# Substitutions in a helical minibinder against a HIT domain-containing protein

The surface covered by this binder combines a largely hydrophobic helical patch with loops that present aromatic rings, positive charges and exposed backbone. It belongs to a HIT domain-containing protein from candidate-phyla bacteria.

Target sequence: MSKKNAGHSTDHQTTDNQTKVQVSDPVRRFVDISNARHDDQRDVMRRIIAAGHCPFCRQNLERYHTPPIIKEGKYWLITTNKWPYRHTRHHWLLIGLEHWESFAEAPAAAGAELFELVAWLERQHNLPGGGVAIRFGDTDYSAGTVKHLHAQVIIPDIEADDFQPTRFKIGKG

The starting design was a three-helix minibinder of 64 residues: NPLVEFFRSQGFSSLQILYILMYMYDVLKEELEEAKRTGSLSPEEIKAREEFLQDLAEAINDMQ

Backbone model:
């Protein structure tokens, strides 16, 4: 087997065509990783097999989401999103401690706590503003894949040089 | 996202794709951090890899 780094072999490939070819670069990057690291094929298979597991249920969250839990209430935990949207100053997740797939499944007290926890974040960080987004229900309607109820709290870094607003999709496609 | 579209064309479910993207992110992030520690990449190469990781993070969040 080969343990070669499948990274880019020359800087020619990273020049003018890179922005135009970016659509296909992610696929080639995945192929390069898979081919260059035989041990990683077993890791990929392990993650594919785990795809039947909810990534936000507590055991799986702790395995794959390395940022620490910032605060844990009765119904939600707060953590920093490991994969923040571009141009965010903060991107937190509030994740249901139970595997609720809809608002109707969650007790009303969870809604009160959600509001209180977002207010807590606002005070702790002296937030100037932001957005809170929650997908729920059928993934065709929500555009998400993870049905486990969670809120995303997003504070844009509006002072970034190339700032673009966060676009949060609702609806498949 | 063309990577998501590619994996769907190969028969992977959305949740499988999410886990694949999470794996790719972990591997590429680790490789980039190692390259930064050893000084093996130019600033331009680092920026290109950071941009790819950002695209990947957006795809992950769009799927979450």
């Amino acid at each position: 087997m080969s343990k070669k780094n499948a990274g880019h072999s020359t800087d020619h490939q990273t020049t003018d065509n890179q922005t135009k070819v970016q659509v296909s670069d992610p696929v080639r990057r995945f192929v390069d990783i898979s081919n260059a690291r035989h041990d990683d094929q077993r890791d990929v298979m392990r993650r594919i097999i785990a795809a039947g597991h909810c990534p936000f249920c507590r055991q799986n969250l702790e395995r794959y989401h390395t940022p620490p839990i910032i605060k844990e209430g009765k119904y939600w935990l707060i953590t920093t999103n490991k994969w923040p949207y571009r141009h965010t100053r903060h991107h937190w997740l509030l994740i249901g401690l139970e595997h609720w797939e809809s608002f109707a499944e969650a007790p009303a007290a969870a809604g009160a706590e959600l509001f209180e926890l977002v207010a807590w974040l606002e005070r702790q960080h002296n937030l100037p503003g932001g957005g809170v987004a929650i997908r729920f229900g059928d993934t065709d309607y929500s555009a998400g894949t993870v049905k486990h109820l969670h809120a995303q709290v997003i504070i844009p870094d509006i002072e970034a040089d190339d700032f673009q607003p966060t676009r949060f999709k609702i609806g498949k496609g | 996202n063309p990577l998501v579209e590619f994996f769907r064309s190969q028969g992977f479910s959305s949740l499988q794709i999410l886990y694949i993207l999470m794996y790719m992110y972990d591997v590429l992030k680790e490789e980039l951090e190692e390259a930064k520690r050893t000084g093996s990449l130019s600033p331009e190469e680092i920026k290109a890899r950071e941009e790819f990781l950002q695209d990947l993070a957006e795809a992950i969040n769009d799927m979450q």

Every structure and every effect on binding described here was computed, and none was measured. At each step, a script made one or two substitutions in the template, meaning the best design up to that point.

## Step 1: Y19K

Predicted affinity rose with Y19K, in the binder's second helix. The tyrosine had rested against the target's Ala51, Pro55 and Tyr64 and hydrogen-bonded to its His53 backbone. Lysine kept that bond while lying along Ile48, His53 and Tyr64, and binder Gln16 gained a hydrogen bond to the backbone of target Ile49. A flexible chain with a polar tip may have let the helix settle more comfortably. This variant became the template.

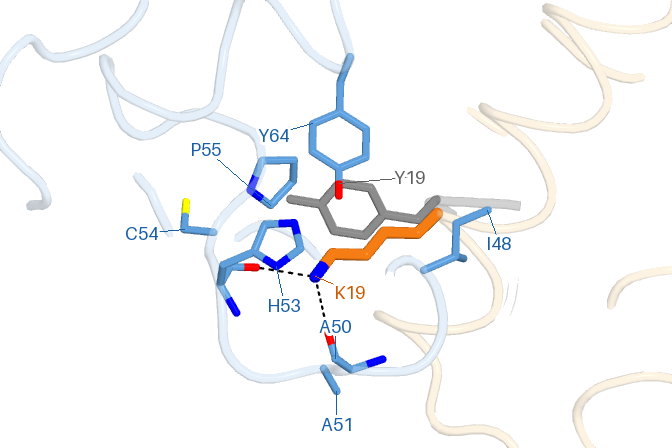
Y19K, with the old side chain in gray, the new one in orange, and target residues including Ile48, His53 and Tyr64 in blue. In every panel, a dashed line is a polar contact in that particular model; the description keeps to bonds found in a majority of the models.

## Step 2: M63L

M63L, at the end of the third helix, left predicted affinity essentially unchanged. Both residues hydrogen-bonded to target Thr145 through their backbone, which needs no particular side chain. Leucine added a contact with that threonine, while binder Leu18 lost its own. The template kept methionine.

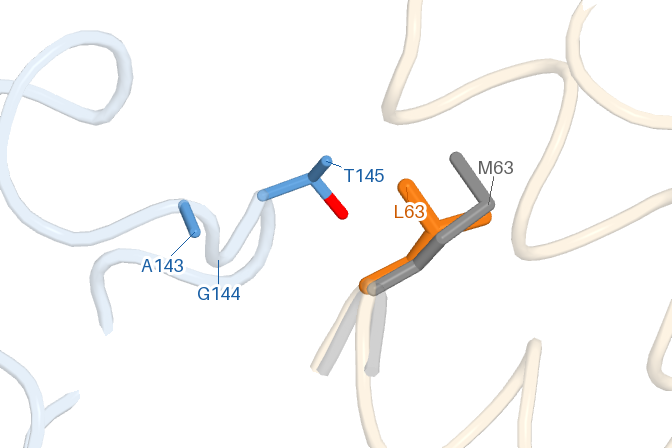
M63L beside target Ala143, Gly144 and Thr145.

## Step 3: F6Y and K19F

Together, F6Y and K19F performed about as well as the template in silico. Position 6, in the first helix, had no steady target contact with either ring. Phe19 gave up the hydrogen bond to target His53 and leaned on Ala51, Pro55 and Tyr64, as the original tyrosine had. Aromatic packing may have offset the missing bond, although the paired change obscured this. Neither substitution was kept.

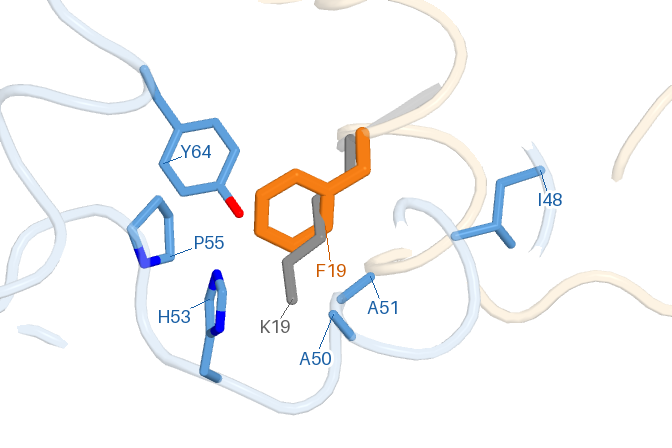
K19F among target Ala51, His53, Pro55 and Tyr64.

## Step 4: F12Y

The calculation was indifferent to F12Y, in the loop after the first helix. Either ring lay against target Ile49, and the added hydroxyl found no partner. Binder Leu18 lost contact with target Thr145 at no evident cost. Phenylalanine stayed.

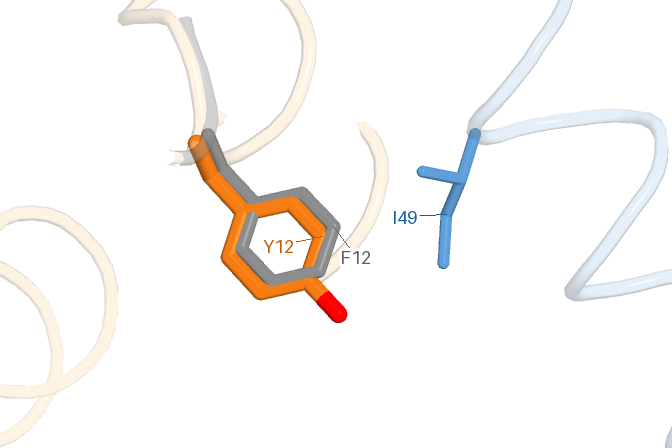
F12Y next to target Ile49.

## Step 5: K19S

With K19S, predicted affinity fell sharply. Serine only grazed the target's Ile48 and Tyr64 and made no bond to the His53 backbone. Nearby, binder Leu15, Leu18 and Ile20 lost their respective contacts with target Pro55, Thr145 and Met45. Serine was probably too short to span the gap, so being polar was of little use. The template retained lysine.

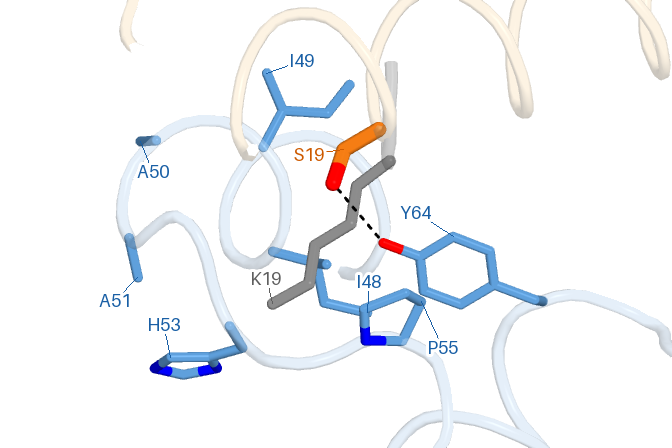
K19S with target Ile48, His53 and Tyr64.

## Step 6: N61P

N61P, late in the third helix, was strongly disfavored by the calculation. The asparagine had hydrogen-bonded to target Asn81 and the Trp83 backbone, touched Tyr85, and bonded to Arg135 through its own backbone. The proline variant could not be placed reliably, so its contacts were unknown. Proline lacks the side-chain amide and tends to disrupt helices, and either could explain the result. It was discarded.

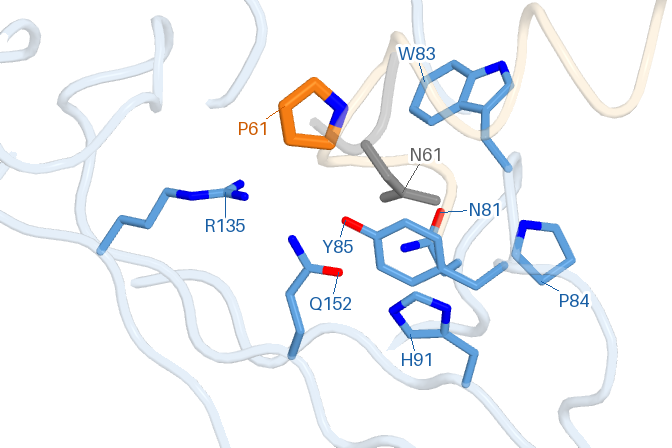
N61P laid onto the earlier design's pose, near target Asn81, Trp83, Tyr85 and Arg135.

## Step 7: L15M and E58D

The variant carrying L15M and E58D outperformed the template in silico. In the second helix, Met15 preserved leucine's contacts with target Pro55 and Thr145 and also reached Val146. In the third, Asp58 kept glutamate's contact with target Tyr85 and its salt bridge to Arg86, adding a hydrogen bond to that arginine's backbone. A longer hydrophobic chain and a shorter acid each plausibly fitted better, but neither was tested alone. Both were carried forward.

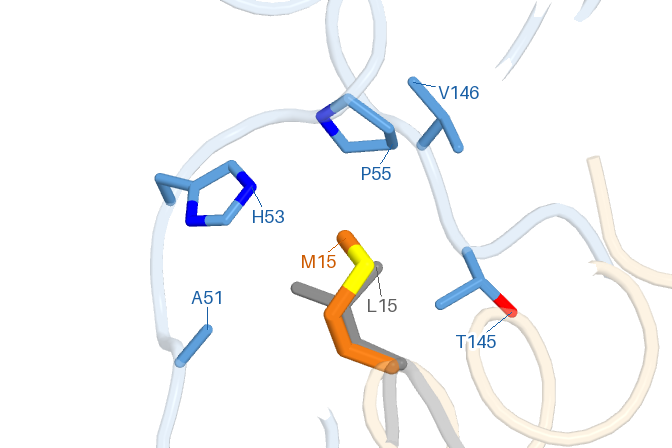
L15M beside target Pro55, Thr145 and Val146.

## Step 8: R49Q

Predicted affinity held steady after R49Q in the third helix. The binder's arginine had sat against target Arg29, bringing like charges together, and glutamine replaced that pairing with a hydrogen bond. The change looked sensible chemically, and the contacts did not explain why it brought no gain. It was not adopted.

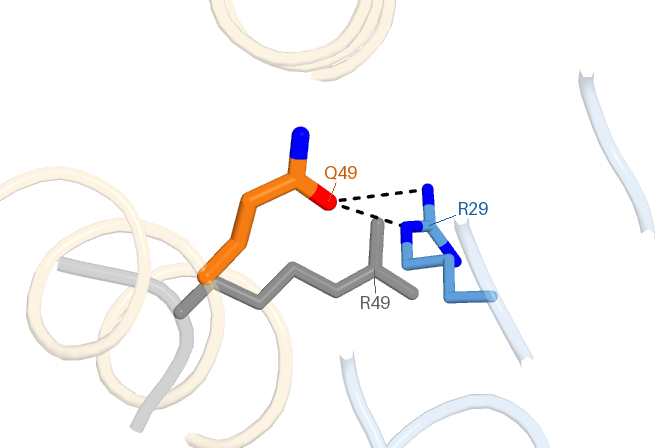
R49Q facing target Arg29.

## Step 9: A57Q and N61K

Combining A57Q with N61K made predicted affinity much lower. In the template, the small Ala57 sat against target Trp83, one helical turn from the hydrogen bonds of binder Asn61. No trustworthy binding arrangement emerged for the variant. Glutamine may have crowded the tryptophan, or lysine may have failed to replace the amide's bonds. Both were dropped.

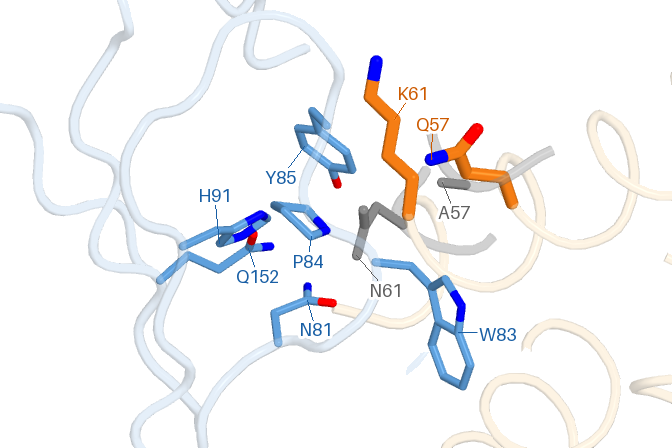
N61K and A57Q near target Asn81, Trp83 and Tyr85.

## Step 10: K19L and M63R

Predicted affinity decreased steeply with K19L and M63R. Leu19 touched target Ile48, Gly52, Pro55 and Tyr64 but lost the His53 hydrogen bond, while Arg63 maintained the backbone bonds to target Thr145. Binder Asp58 also lost its contact with target Tyr85 and its bond to the Arg86 backbone.

Because the Phe19 variant had tolerated losing the His53 bond, that loss alone seemed an insufficient explanation. Leucine's branched shape or the new charge at position 63 may have contributed. The template was unchanged.

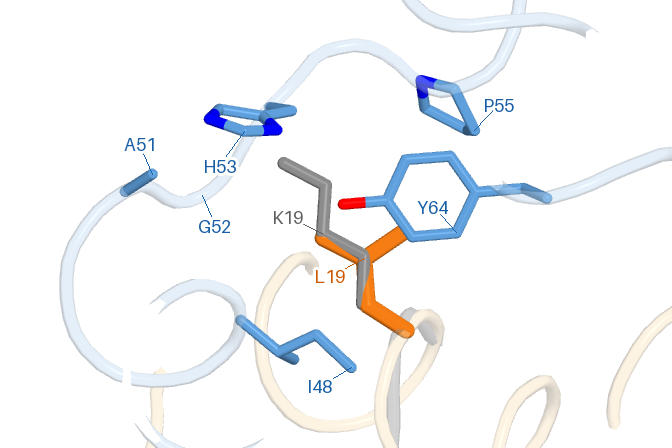
K19L among target Ile48, Gly52, Pro55 and Tyr64.

## Step 11: E31A and N61R

The pair E31A and N61R underperformed in silico by a wide margin. In the second helix, alanine gave up glutamate's salt bridge with target Arg29 and its contact with Ile33. Arg61 lay across target Trp83, Pro84 and Tyr85 without any of asparagine's hydrogen bonds. The earlier changes at position 61 made it the likelier cause, though the lost salt bridge could also have mattered. Neither substitution was retained.

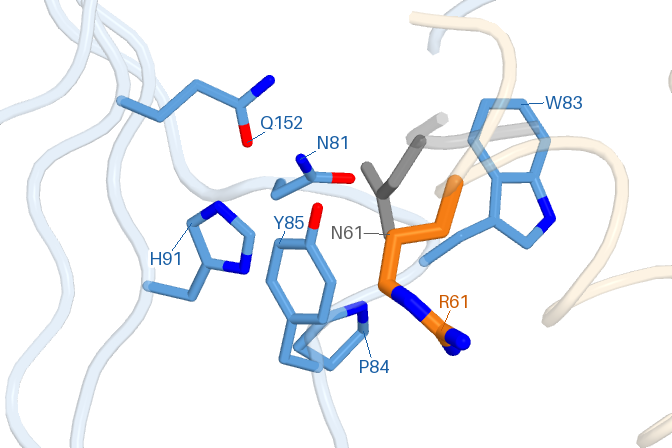
N61R against target Asn81, Trp83, Pro84 and Tyr85.

## Step 12: Y23E

Predicted affinity was lower for Y23E, in the middle of the second helix. The tyrosine had covered the target's Phe30, Val44, Met45 and Ile48, and glutamate reached all but Met45. Replacing a broad ring with a charge probably carried a cost in this hydrophobic patch, where a carboxylate would shed water with little in return. Tyrosine remained.

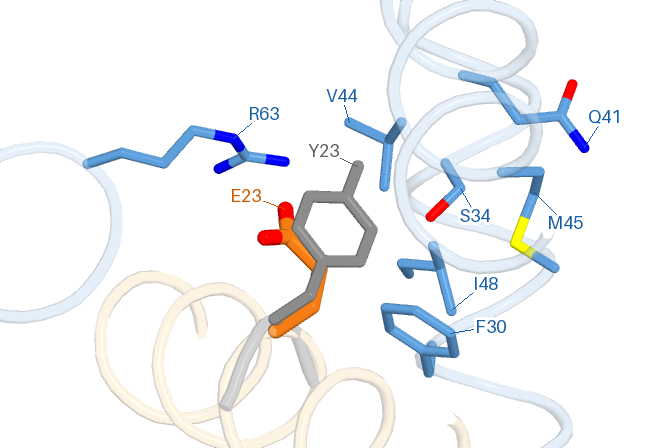
Y23E with target Phe30, Val44, Met45 and Ile48.

## Step 13: Q64L

Predicted affinity increased with Q64L, at the binder's C terminus. Glutamine had touched target Phe56 and made backbone bonds with Thr145 and Val146. Leucine nestled against both Phe56 and Trp83, while its backbone kept the Val146 bond and exchanged Thr145 for His150. A nonpolar side chain likely suited those aromatic neighbors better.

Farther away, binder Phe6 and Phe7 gained contact with target Val31, while contacts with target Ile33 and Arg37 were lost. This design became the template.

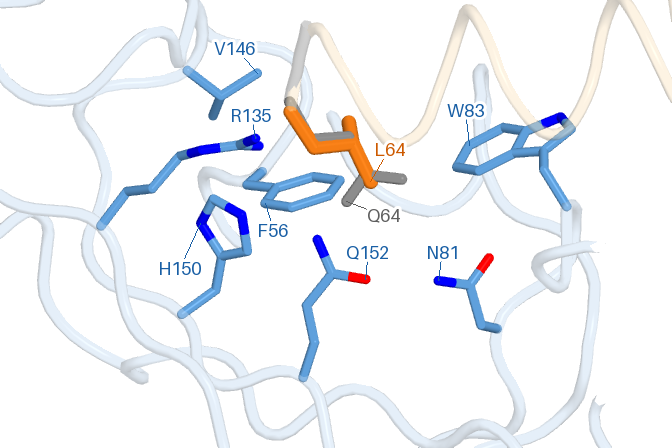
Q64L near target Phe56, Trp83, Val146 and His150.

## Step 14: E51R

The charge reversal E51R, in the third helix, made no appreciable difference to predicted affinity. Glutamate's salt bridge with target Arg86 gave way to a glancing contact. Binder Asp55 and Asp58 also paired with that arginine, which may have made Glu51 dispensable. The substitution was not carried forward.

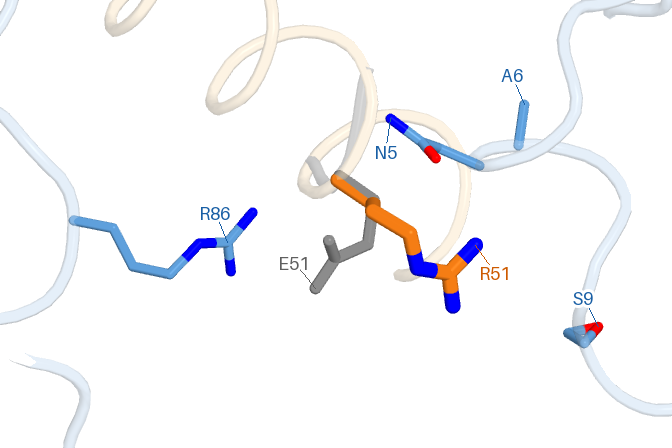
E51R near target Arg86, with the old binder laid onto the new pose.

## Step 15: D62V

D62V, near the end of the third helix, was disfavored by the calculation. Aspartate had formed a salt bridge with target Lys169 and hydrogen bonds with Tyr85, whereas valine retained only the backbone bond to target Arg135. Contacts shifted elsewhere too, but losing these polar partners was the simplest explanation. Aspartate stayed.

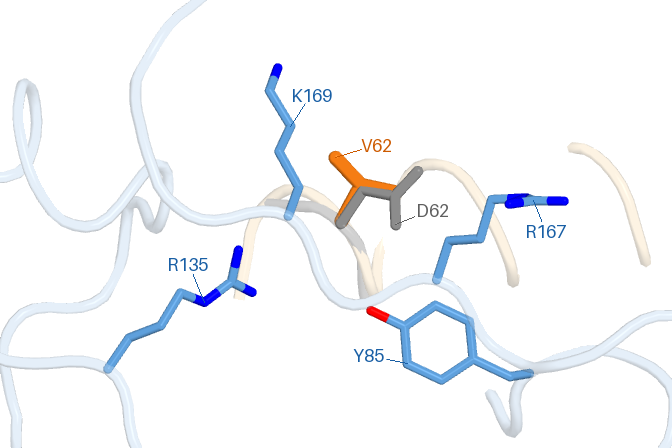
D62V among target Tyr85, Arg135, Arg167 and Lys169.

## Step 16: S14N

S14N, at the start of the second helix, came out level with the template in silico. Serine and asparagine both touched target Thr145, and the larger side chain added no hydrogen bond. The template kept serine.

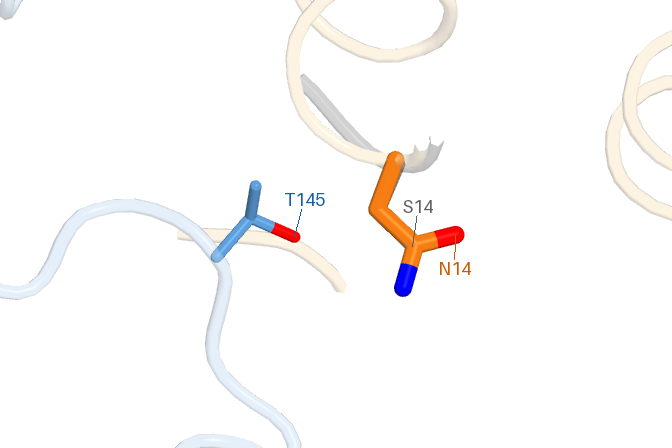
S14N beside target Thr145.

## Step 17: F12I

Predicted affinity was about the same with F12I. Isoleucine lost the ring's contact with target Ile49, and binder Phe6 and Phe7 left target Val31, while binder Phe52 picked up target Pro26. These contacts appeared to be minor or interchangeable. The variant was set aside.

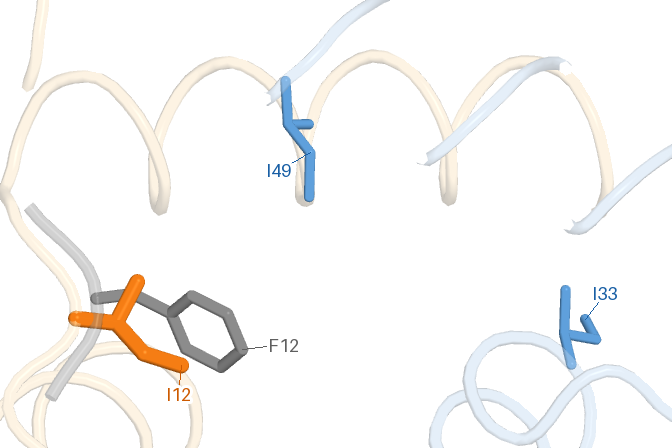
F12I with target Ile33 and Ile49.

## Step 18: D62F

Predicted affinity fell with D62F. The ring lay against target Lys169 and the backbone still bonded to Arg135, but the salt bridge and the Tyr85 hydrogen bonds disappeared. As with valine, a hydrophobic residue seemed a poor replacement for an acid in these positively charged surroundings. It was not kept.

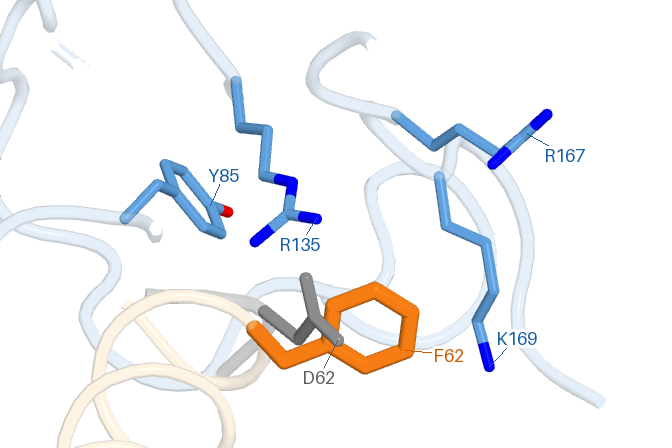
D62F beside target Tyr85, Arg135 and Lys169.

## The final design: L15M, Y19K, E58D and Q64L

The best design overall was the template from step 13: NPLVEFFRSQGFSSMQILKILMYMYDVLKEELEEAKRTGSLSPEEIKAREEFLQDLADAINDML

Its predicted affinity was far higher than that of the starting design, and its interface was modelled with confidence.

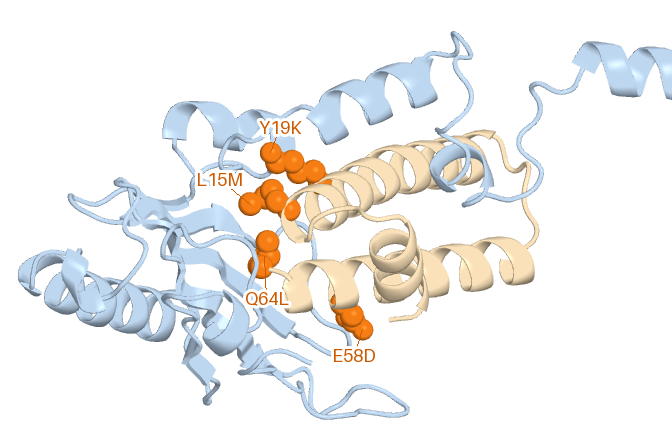
The final complex, with the target in pale blue, the binder in pale orange, and the side chains changed by L15M, Y19K, E58D and Q64L as orange spheres.

## What this target wants from a binder

Along the binder's third helix, the predictions favor short polar side chains with specific partners: Asn61 for target Asn81 and the Trp83 backbone, and Asp62 for target Tyr85 and Lys169. At the C terminus, they favor a hydrophobic Leu64 against target Phe56 and Trp83.

In the second helix, they favor an aromatic Tyr23 over the hydrophobic patch and a long side chain at position 19, where lysine reached the target's His53 backbone. Met15, reaching target Val146, and Asp58, engaging target Arg86, were favored as a pair.

The changes to avoid, by these calculations, are serine at binder position 19, an acid at 23, hydrophobic residues at 62 and proline at 61. Long basic residues at 61 and the K19L and M63R combination also look unfavorable, although that evidence came from paired substitutions. Binder positions 12, 14, 49 and 51 tolerated the replacements tried, with no predicted gain.